Mutating a nanobody against a YlxR family protein

The target was a YlxR family protein from Actinomycetota.

Target sequence: MGPERTCIGCRRRTPQAELARISWSDPDGGGQGGLVVGRGGVGRGAWLHPDVGCAEALRPGALARALRRPLTDGQVAALLTAWPPR

Starting nanobody, numbered sequentially along the chain: QVQLVESGGGLVQAGGSLRLSCAASGSTFSIYLMGWYRQAPGKERELVAAIGPGGGRTYYADSVKGRFTISRDNAKNTVYLQMNSLKPEDTAVYYCAAGLLTSPFAYWGQGTQVTVSS

Backbone model:
Amino acid sequence: MGPERTCIGCRRRTPQAELARISWSDPDGGGQGGLVVGRGGVGRGAWLHPDVGCAEALRPGALARALRRPLTDGQVAALLTAWPPR
Amino acid sequence: QVQLVESGGGLVQAGGSLRLSCAASGSTFSIYLMGWYRQAPGKERELVAAIGPGGGRTYYADSVKGRFTISRDNAKNTVYLQMNSLKPEDTAVYYCAAGLLTSPFAYWGQGTQVTVSS
């Protein structure tokens, strides 16, 4: 069995291959970063099933805690309204 | 770049309804996520509702869930906020905003006043 991660929506341990990865990207290092979906990001990632149900199950603050950084309501809403990734 | 113009604000009695519209021009509307923010006097601007580019995914602040509905018509380059069961605490300037996931809500309209009397 490959590596497992906890989905931040449904809270189940899940094979990593079944989950989408969310990370923070700050390429200039100036604090003007944003959320990125994909496996190519560096640093801490959060893992979420790529389906509407797990996005809807996401508890307040769960994404910010998983990434260990504050997020605005707009950043969270943007992710949720763009989910699942294409 | 995209330009946003809100309309539909006004004075309404508590319990009443209003429908706000936001007309977008300039860029390709269909790729943007869209949202409504509001700002009451003396308070910080807060996100009220958001809708994804395809229109199927929405987000609502807890304070408006069940009362407000965001929708979009990509053929008309317009986003709407249907506001029902209005309360005095909904009184604010309402702003339409647009952006992409990496830079959400980068574009803003001028705002439209909504006043709910008791």
């Amino acid at each position: 069995m490959g590596p497992e991660r906890t989905c931040i929506g449904c809270r189940r341990r899940t094979p990593q291959a079944e989950l989408a990865r969310i990370s923070w990207s700050d390429p200039d290092g100036g604090g003007q970063g944003g959320l990125v979906v994909g496996r190519g990001g560096v640093g801490r990632g959060a893992w979420l099933h790529p389906d509407v149900g797990c996005a809807e199950a996401l508890r307040p603050g769960a994404l910010a805690r998983a990434l260990r950084r504050p997020l605005t309501d707009g950043q969270v809403a943007a992710l949720l309204t763009a989910w699942p990734p294409r | 770049q995209v330009q946003l113009v809100e309309s539909g604000g006004g004075l309404v009695q508590a319990g009443g309804s209003l429908r706000l519209s936001c007309a977008a021009s300039g860029s390709t509307f269909s790729i943007y996520l869209m949202g409504w923010y509001r700002q009451a006097p003396g308070k910080e601007r807060e996100l009220v509702a958001a809708i994804g580019p395809g229109g199927g995914r929405t987000y609502y602040a807890d304070s408006v869930k069940g009362r407000f509905t965001i929708s979009r018509d990509n053929a008309k380059n317009t986003v709407y906020l249907q506001m029902n069961s209005l309360k005095p605490e909904d009184t604010a300037v309402y702003y339409c905003a647009a952006g992409l996931l990496t830079s959400p809500f980068a574009y803003w309209g001028q705002g439209t006043q909504v006043t709910v009397s008791s």

All structures and binding effects described here were predicted by computation, not measured in a laboratory.

The first trial combined L33P in CDR1 with F105T in CDR3, and predicted engagement of the target waned sharply. The binder's Leu33 had packed against target Ala78, and Phe105 against Gly74, both on the same helix. The variant could not be placed reliably on the target. Proline restricts the backbone and threonine offers much less nonpolar surface than phenylalanine, so either could have been responsible. The starting sequence remained the working design.

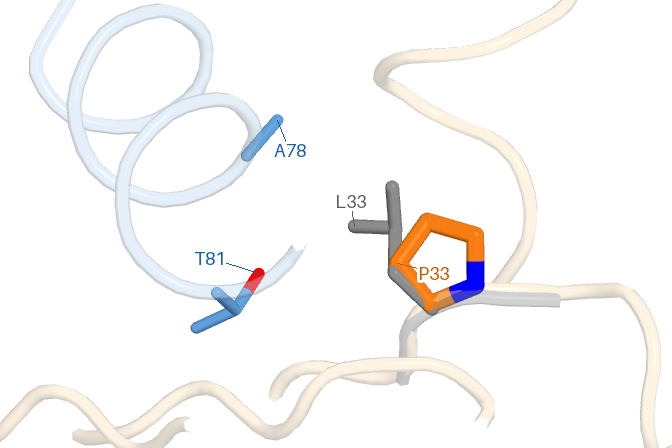
L33P near target Ala78 and Thr81, with the variant laid onto the earlier pose and the old side chain gray, the new one orange and target residues blue. Each close-up shows one of several predicted models, with close polar atoms joined by dashes; the discussion ignores those that don't recur across predictions.

Computationally, the binder carrying F105Y alone bound comparably to the working design. Tyrosine lay against target Gly74 as phenylalanine had, and the binder's Leu33 picked up a contact with Ala82. Glycine leaves a flat patch on a helix that either ring can cover, and the added hydroxyl apparently contributed little. Phe105 was retained.

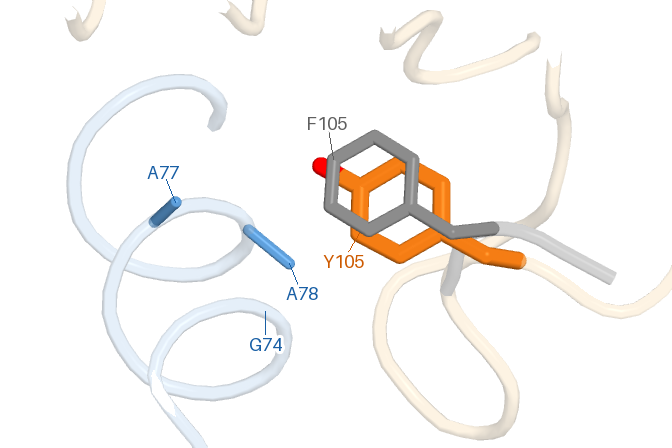
F105Y beside target Gly74, Ala77 and Ala78.

Predicted binding under R57Y, in CDR2, was severely impaired. The binder's Arg57 had packed against target Val52 and Thr81 while forming a salt bridge with Glu56. Arginine suits such a site because it carries a positive charge at the end of a flexible, partly nonpolar chain. Tyrosine is stiffer and uncharged, which may explain why no dependable binding arrangement emerged. The mutation was discarded.

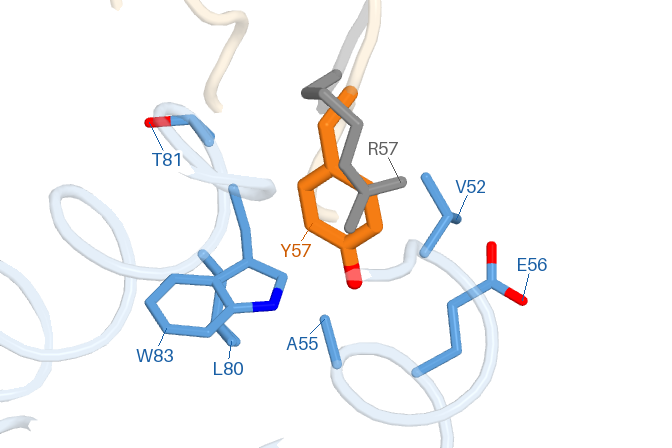
R57Y with target Val52, Ala55, Glu56, Leu80, Thr81 and Trp83.

For the L33I variant, the modelled interface bound better. The binder's Leu33 had rested on target Ala78, whereas isoleucine reached both Ala78 and Ala82, one helical turn apart. Isoleucine is the same size as leucine but branches closer to the backbone, and that shape probably fitted the shallow surface formed by these alanines more closely. L33I entered the working design.

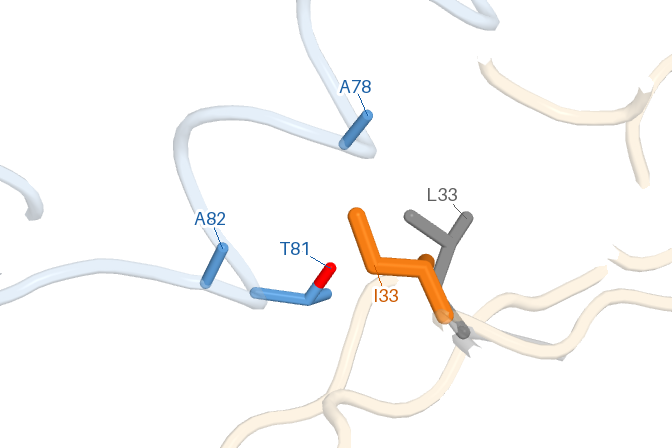
L33I beside target Ala78, Thr81 and Ala82.

After L101Y, in CDR3, binding was predicted to fall steeply. The binder's Leu101 had sat between a target strand and helix, touching Leu35, Ala78 and Leu79. Tyrosine kept the helix contacts but met Val37 in place of Leu35. A broad ring with a polar tip was probably a poor match for this aliphatic surface, and leucine stayed.

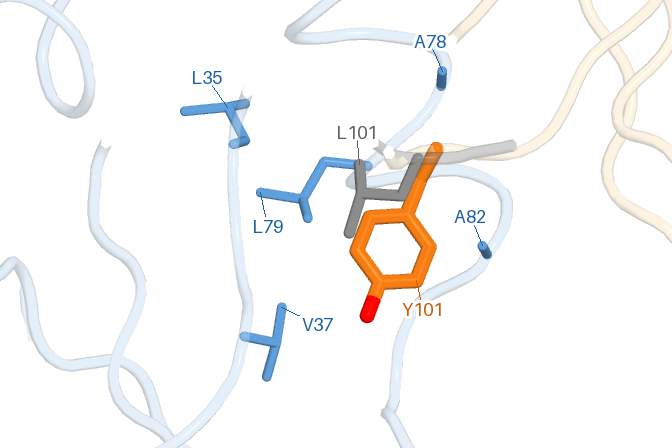
L101Y among target Leu35, Val37, Ala78, Leu79 and Ala82.

Introduced into the working design, Y59A produced a loss in predicted binding. Tyr59, in the binder's CDR2, had packed on target Ala77, and alanine still touched that residue. A methyl group covers much less surface than an aromatic ring, so the contact may have survived in a thinner form. The mutation was set aside.

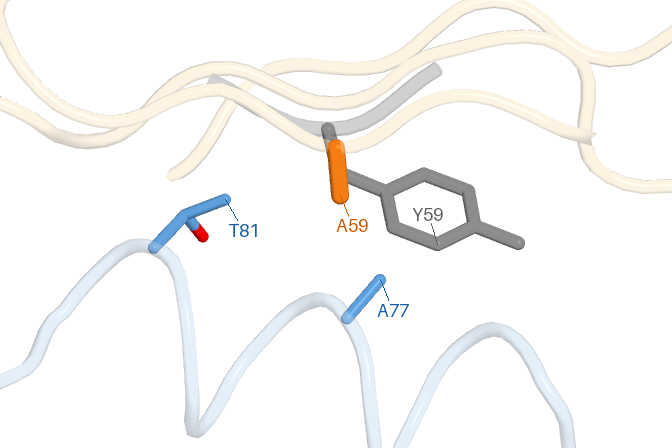
Y59A beside target Ala77 and Thr81.

Predicted engagement of the target by the G99K variant intensified. Gly99, in the binder's CDR3, had made no consistent contact, but lysine donated a hydrogen bond to the backbone of Leu35 in a target strand. The binder also shifted on the target. Its Ala50 and Pro53 gained contacts with Ala78 and Ala82 respectively, framework Leu47 moved from Asp73 to Gly74, and Ile33 and Leu101 both left Ala78. The gain may therefore have reflected the new seating as well as the hydrogen bond. G99K was carried forward.

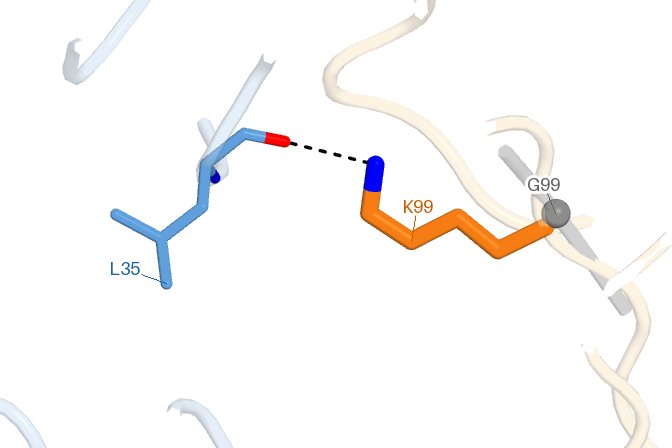
G99K and target Leu35, with the old binder laid onto the new pose.

In the calculations, the binder carrying R57L bound unfavorably compared with the working design. Its Arg57 had by now added a hydrogen bond to the backbone of target Leu80, alongside the Glu56 salt bridge and the packing on Val52 and Thr81. Leucine kept only the Thr81 contact. Together with the tyrosine result, this suggested that nonpolar bulk could not replace arginine's reach and charge, so Arg57 remained.

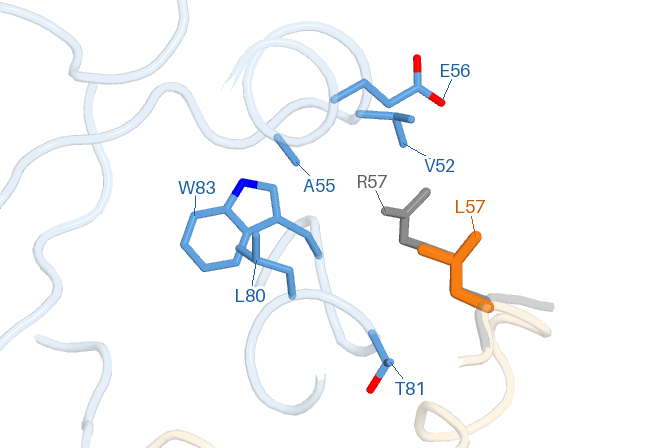
R57L with target Val52, Ala55, Glu56, Leu80, Thr81 and Trp83.

Under P53W, in CDR2, computed binding was greatly impaired. The binder's Pro53 had packed on target Ala82. Tryptophan kept that contact and extended to Arg86, while the binder's Arg57 gained a hydrogen bond to the backbone of Trp83. These added contacts did not explain the loss. Proline may have held the loop in a useful shape, or the indole may have been too large, and the mutation was not kept.

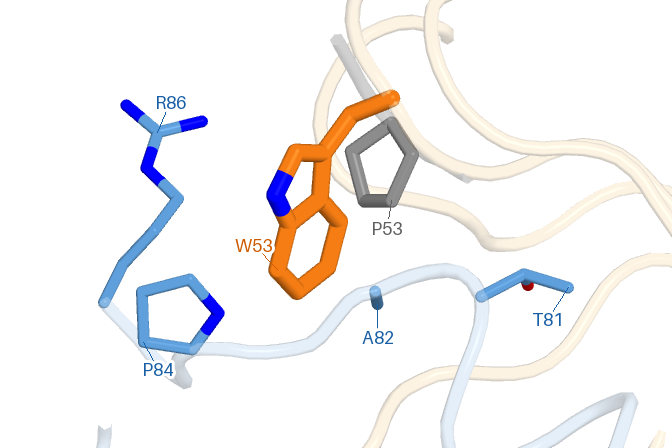
P53W near target Thr81, Ala82, Pro84 and Arg86.

The L101F variant was predicted to bind much worse. In the shifted pose, the binder's Leu101 made a backbone-to-backbone hydrogen bond with target Val37 and packed against Val37, Leu79, Ala82 and Pro85. Phenylalanine preserved all of this and added Trp83, but binder Ala50 lost Ala78 and binder Tyr59 lost Gly74. Accommodating the ring may have eased the nanobody away from the helix. Since phenylalanine has no hydroxyl, polarity alone seemed unlikely to account for the trouble with aromatic residues here. Leu101 was retained.

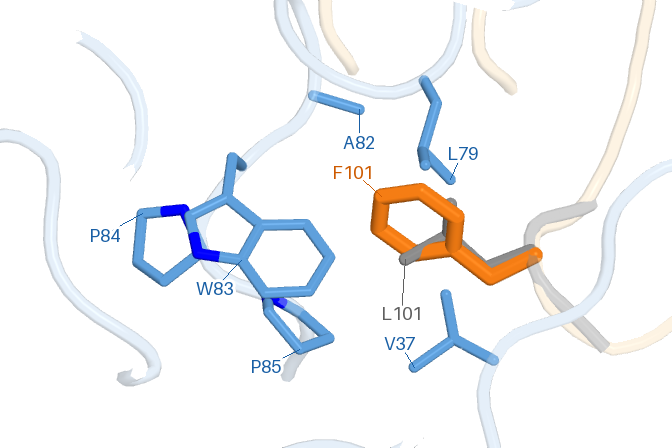
L101F among target Val37, Leu79, Ala82, Trp83, Pro84 and Pro85.

After P104S, in CDR3, predicted binding dropped markedly. The binder's Pro104, which had started against target Gln75 and Ala78, by this stage nestled against Ser25, Pro27, Gly33, Gly34 and Val36, in a region of strands and loops. With serine, the position of the binder became uncertain. The small polar residue probably gave up both the packing of the proline ring and its restraint on CDR3. The working design kept proline.

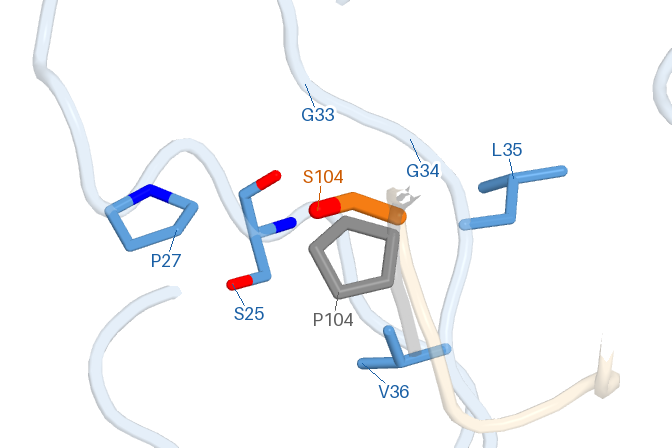
P104S with target Ser25, Pro27, Gly33, Gly34, Leu35 and Val36, the variant laid onto the earlier pose.

Placed in the working design, L101H produced a large loss in computed binding. Histidine kept the backbone hydrogen bond with target Val37 and the packing on Val37, Leu79 and Pro85, but lost Ala82. Its flat, polar ring presumably suited this nonpolar site poorly. Tyrosine, phenylalanine and histidine had now all fared far worse than the binder's leucine, which pointed to a preference for an aliphatic shape. Leucine again stayed.

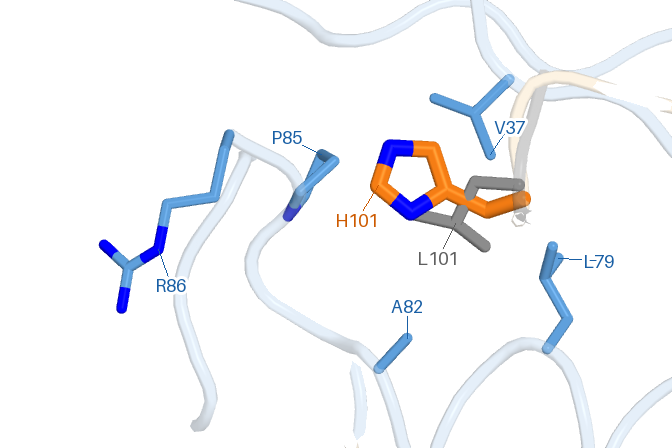
L101H among target Val37, Leu79, Ala82, Pro85 and Arg86.

Modelled engagement by the Y59R variant waned greatly. The binder's Tyr59 had been lying on target Gly74 and Ala77. Arginine left Gly74, packed on Ala77, Leu80 and Thr81, and formed a salt bridge with Glu56, while binder Ala50 moved from Ala78 to Thr81. Glu56 already had a partner in the binder's Arg57, so a further positive charge may have crowded the site, although the contacts alone did not establish the cause. The mutation was dropped.

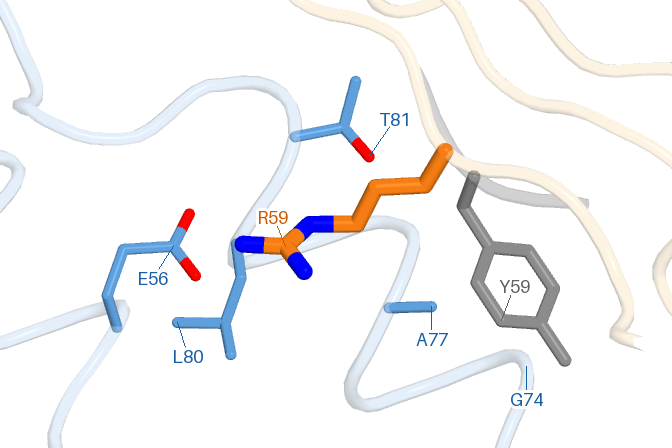
Y59R with target Glu56, Gly74, Ala77, Leu80 and Thr81.

Computationally, the binder carrying G56S and Y59A together, both in CDR2, bound favorably compared with the working design. Neither glycine nor serine at position 56 touched the target consistently. Ala59 kept the contact with target Ala77 and gave up Gly74, and the binder's Arg57 gained a hydrogen bond to the backbone of Trp83. Serine might have steadied the loop, or alanine might have let it settle closer. Y59A alone had lowered predicted binding, but that was before G99K shifted the pose, so neither mutation could be given the credit. Both entered the working design.

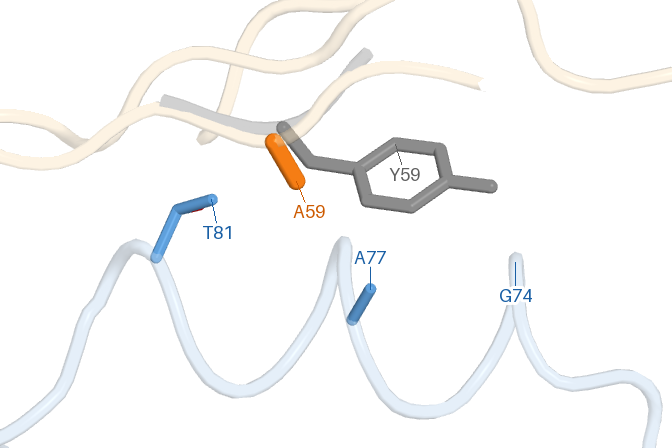
Y59A, in the variant also carrying G56S, beside target Gly74, Ala77 and Thr81.

Predicted binding under I31V was preserved. Neither isoleucine nor valine at this position in the binder's CDR1 made lasting contact with the target, so shortening the side chain by one carbon understandably had little effect. Ile31 was left in place.

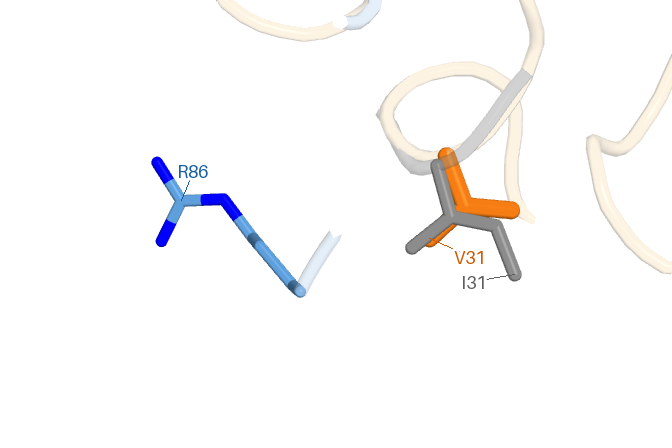
I31V with target Arg86.

For the G52A variant, in CDR2, the computed interface bound worse. The backbone of the binder's Gly52 had formed a hydrogen bond with target Thr81, which alanine replaced with simple packing. Binder Pro53 lost Ala82 and Arg57 lost its salt bridge with Glu56, although Pro104 gained a backbone hydrogen bond with Gly34. Even a methyl group seemed enough to disturb the close approach of CDR2 to the helix. Glycine was kept.

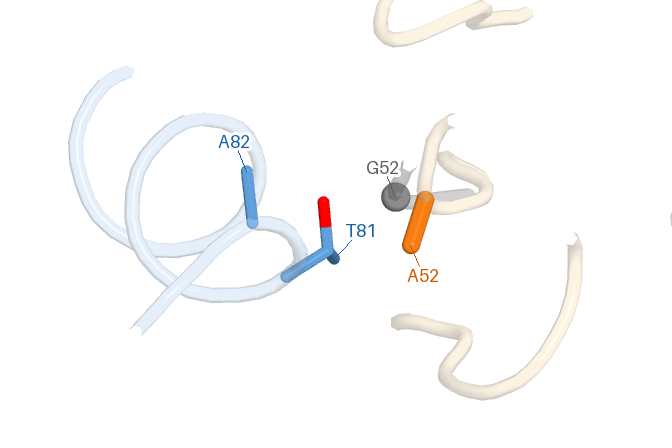
G52A beside target Thr81 and Ala82.

After P104I, binding was predicted to be much reduced. Isoleucine kept the binder's contacts with target Ser25, Pro27, Gly34 and Val36 but lost Gly33. Elsewhere, binder Phe105 left Pro27, Arg57 left Val52, and Gly52 lost its hydrogen bond with Thr81. Because polar serine and nonpolar isoleucine both fared badly, proline's compact ring and constrained backbone probably mattered more than hydrophobicity alone. The mutation was discarded.

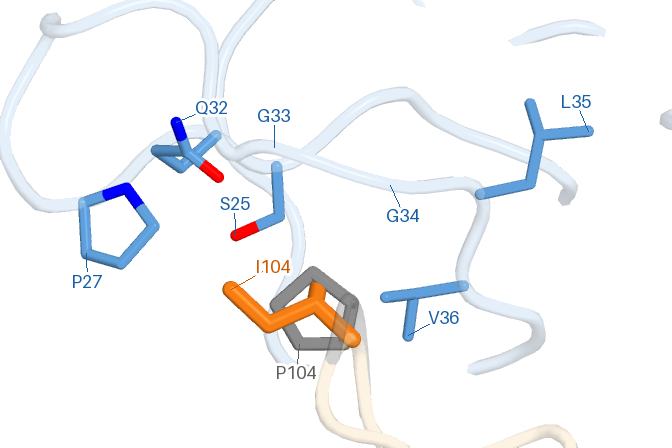
P104I with target Ser25, Pro27, Gln32, Gly33, Gly34, Leu35 and Val36.

The best design overall carried L33I, G56S, Y59A and G99K. It was predicted to bind far better than the starting nanobody, with a confidently modelled interface.

Final sequence: QVQLVESGGGLVQAGGSLRLSCAASGSTFSIYIMGWYRQAPGKERELVAAIGPGGSRTAYADSVKGRFTISRDNAKNTVYLQMNSLKPEDTAVYYCAAKLLTSPFAYWGQGTQVTVSS

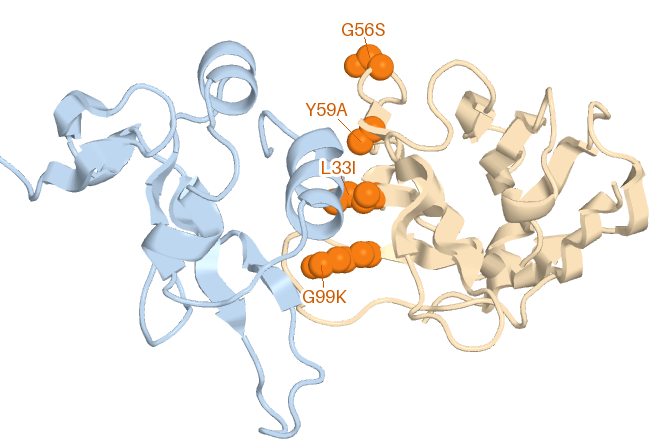
The final complex, with the target pale blue, the binder pale orange and side chains that differ from the start shown as orange spheres.

The predictions favored a binder that fitted closely along the target helix from Gly74 to Ala82 while CDR3 held the neighboring strands and loops. Against the helix, the binder used compact nonpolar residues: Ile33 on Leu79 and Ala82, Leu47 on Gly74, Ala50 on Ala78, and Pro53 on Ala82. Glycine was preferred at position 52, where the backbone hydrogen-bonded to Thr81. Position 57 called for arginine, which paired with target Glu56 and reached the backbone of Leu80 and Trp83. Alanine at position 59 was favored only in the later design, together with Ser56.

In CDR3, the predictions favored Lys99 as a hydrogen bond donor to the backbone of target Leu35, aliphatic Leu101 against Val37, Leu79, Ala82 and Pro85, and rigid Pro104 against the surface around Pro27 and Gly34. Phe105 ended up against Pro27 and Gln32, and tyrosine had been tolerated there in the earlier pose. The changes to avoid were aromatic rings at 101, tryptophan at 53, arginine at 59, and the tested replacements of Gly52, Arg57 and Pro104. Extra contacts did not reliably improve predicted binding, and side chains that preserved the fit of the whole interface tended to do best.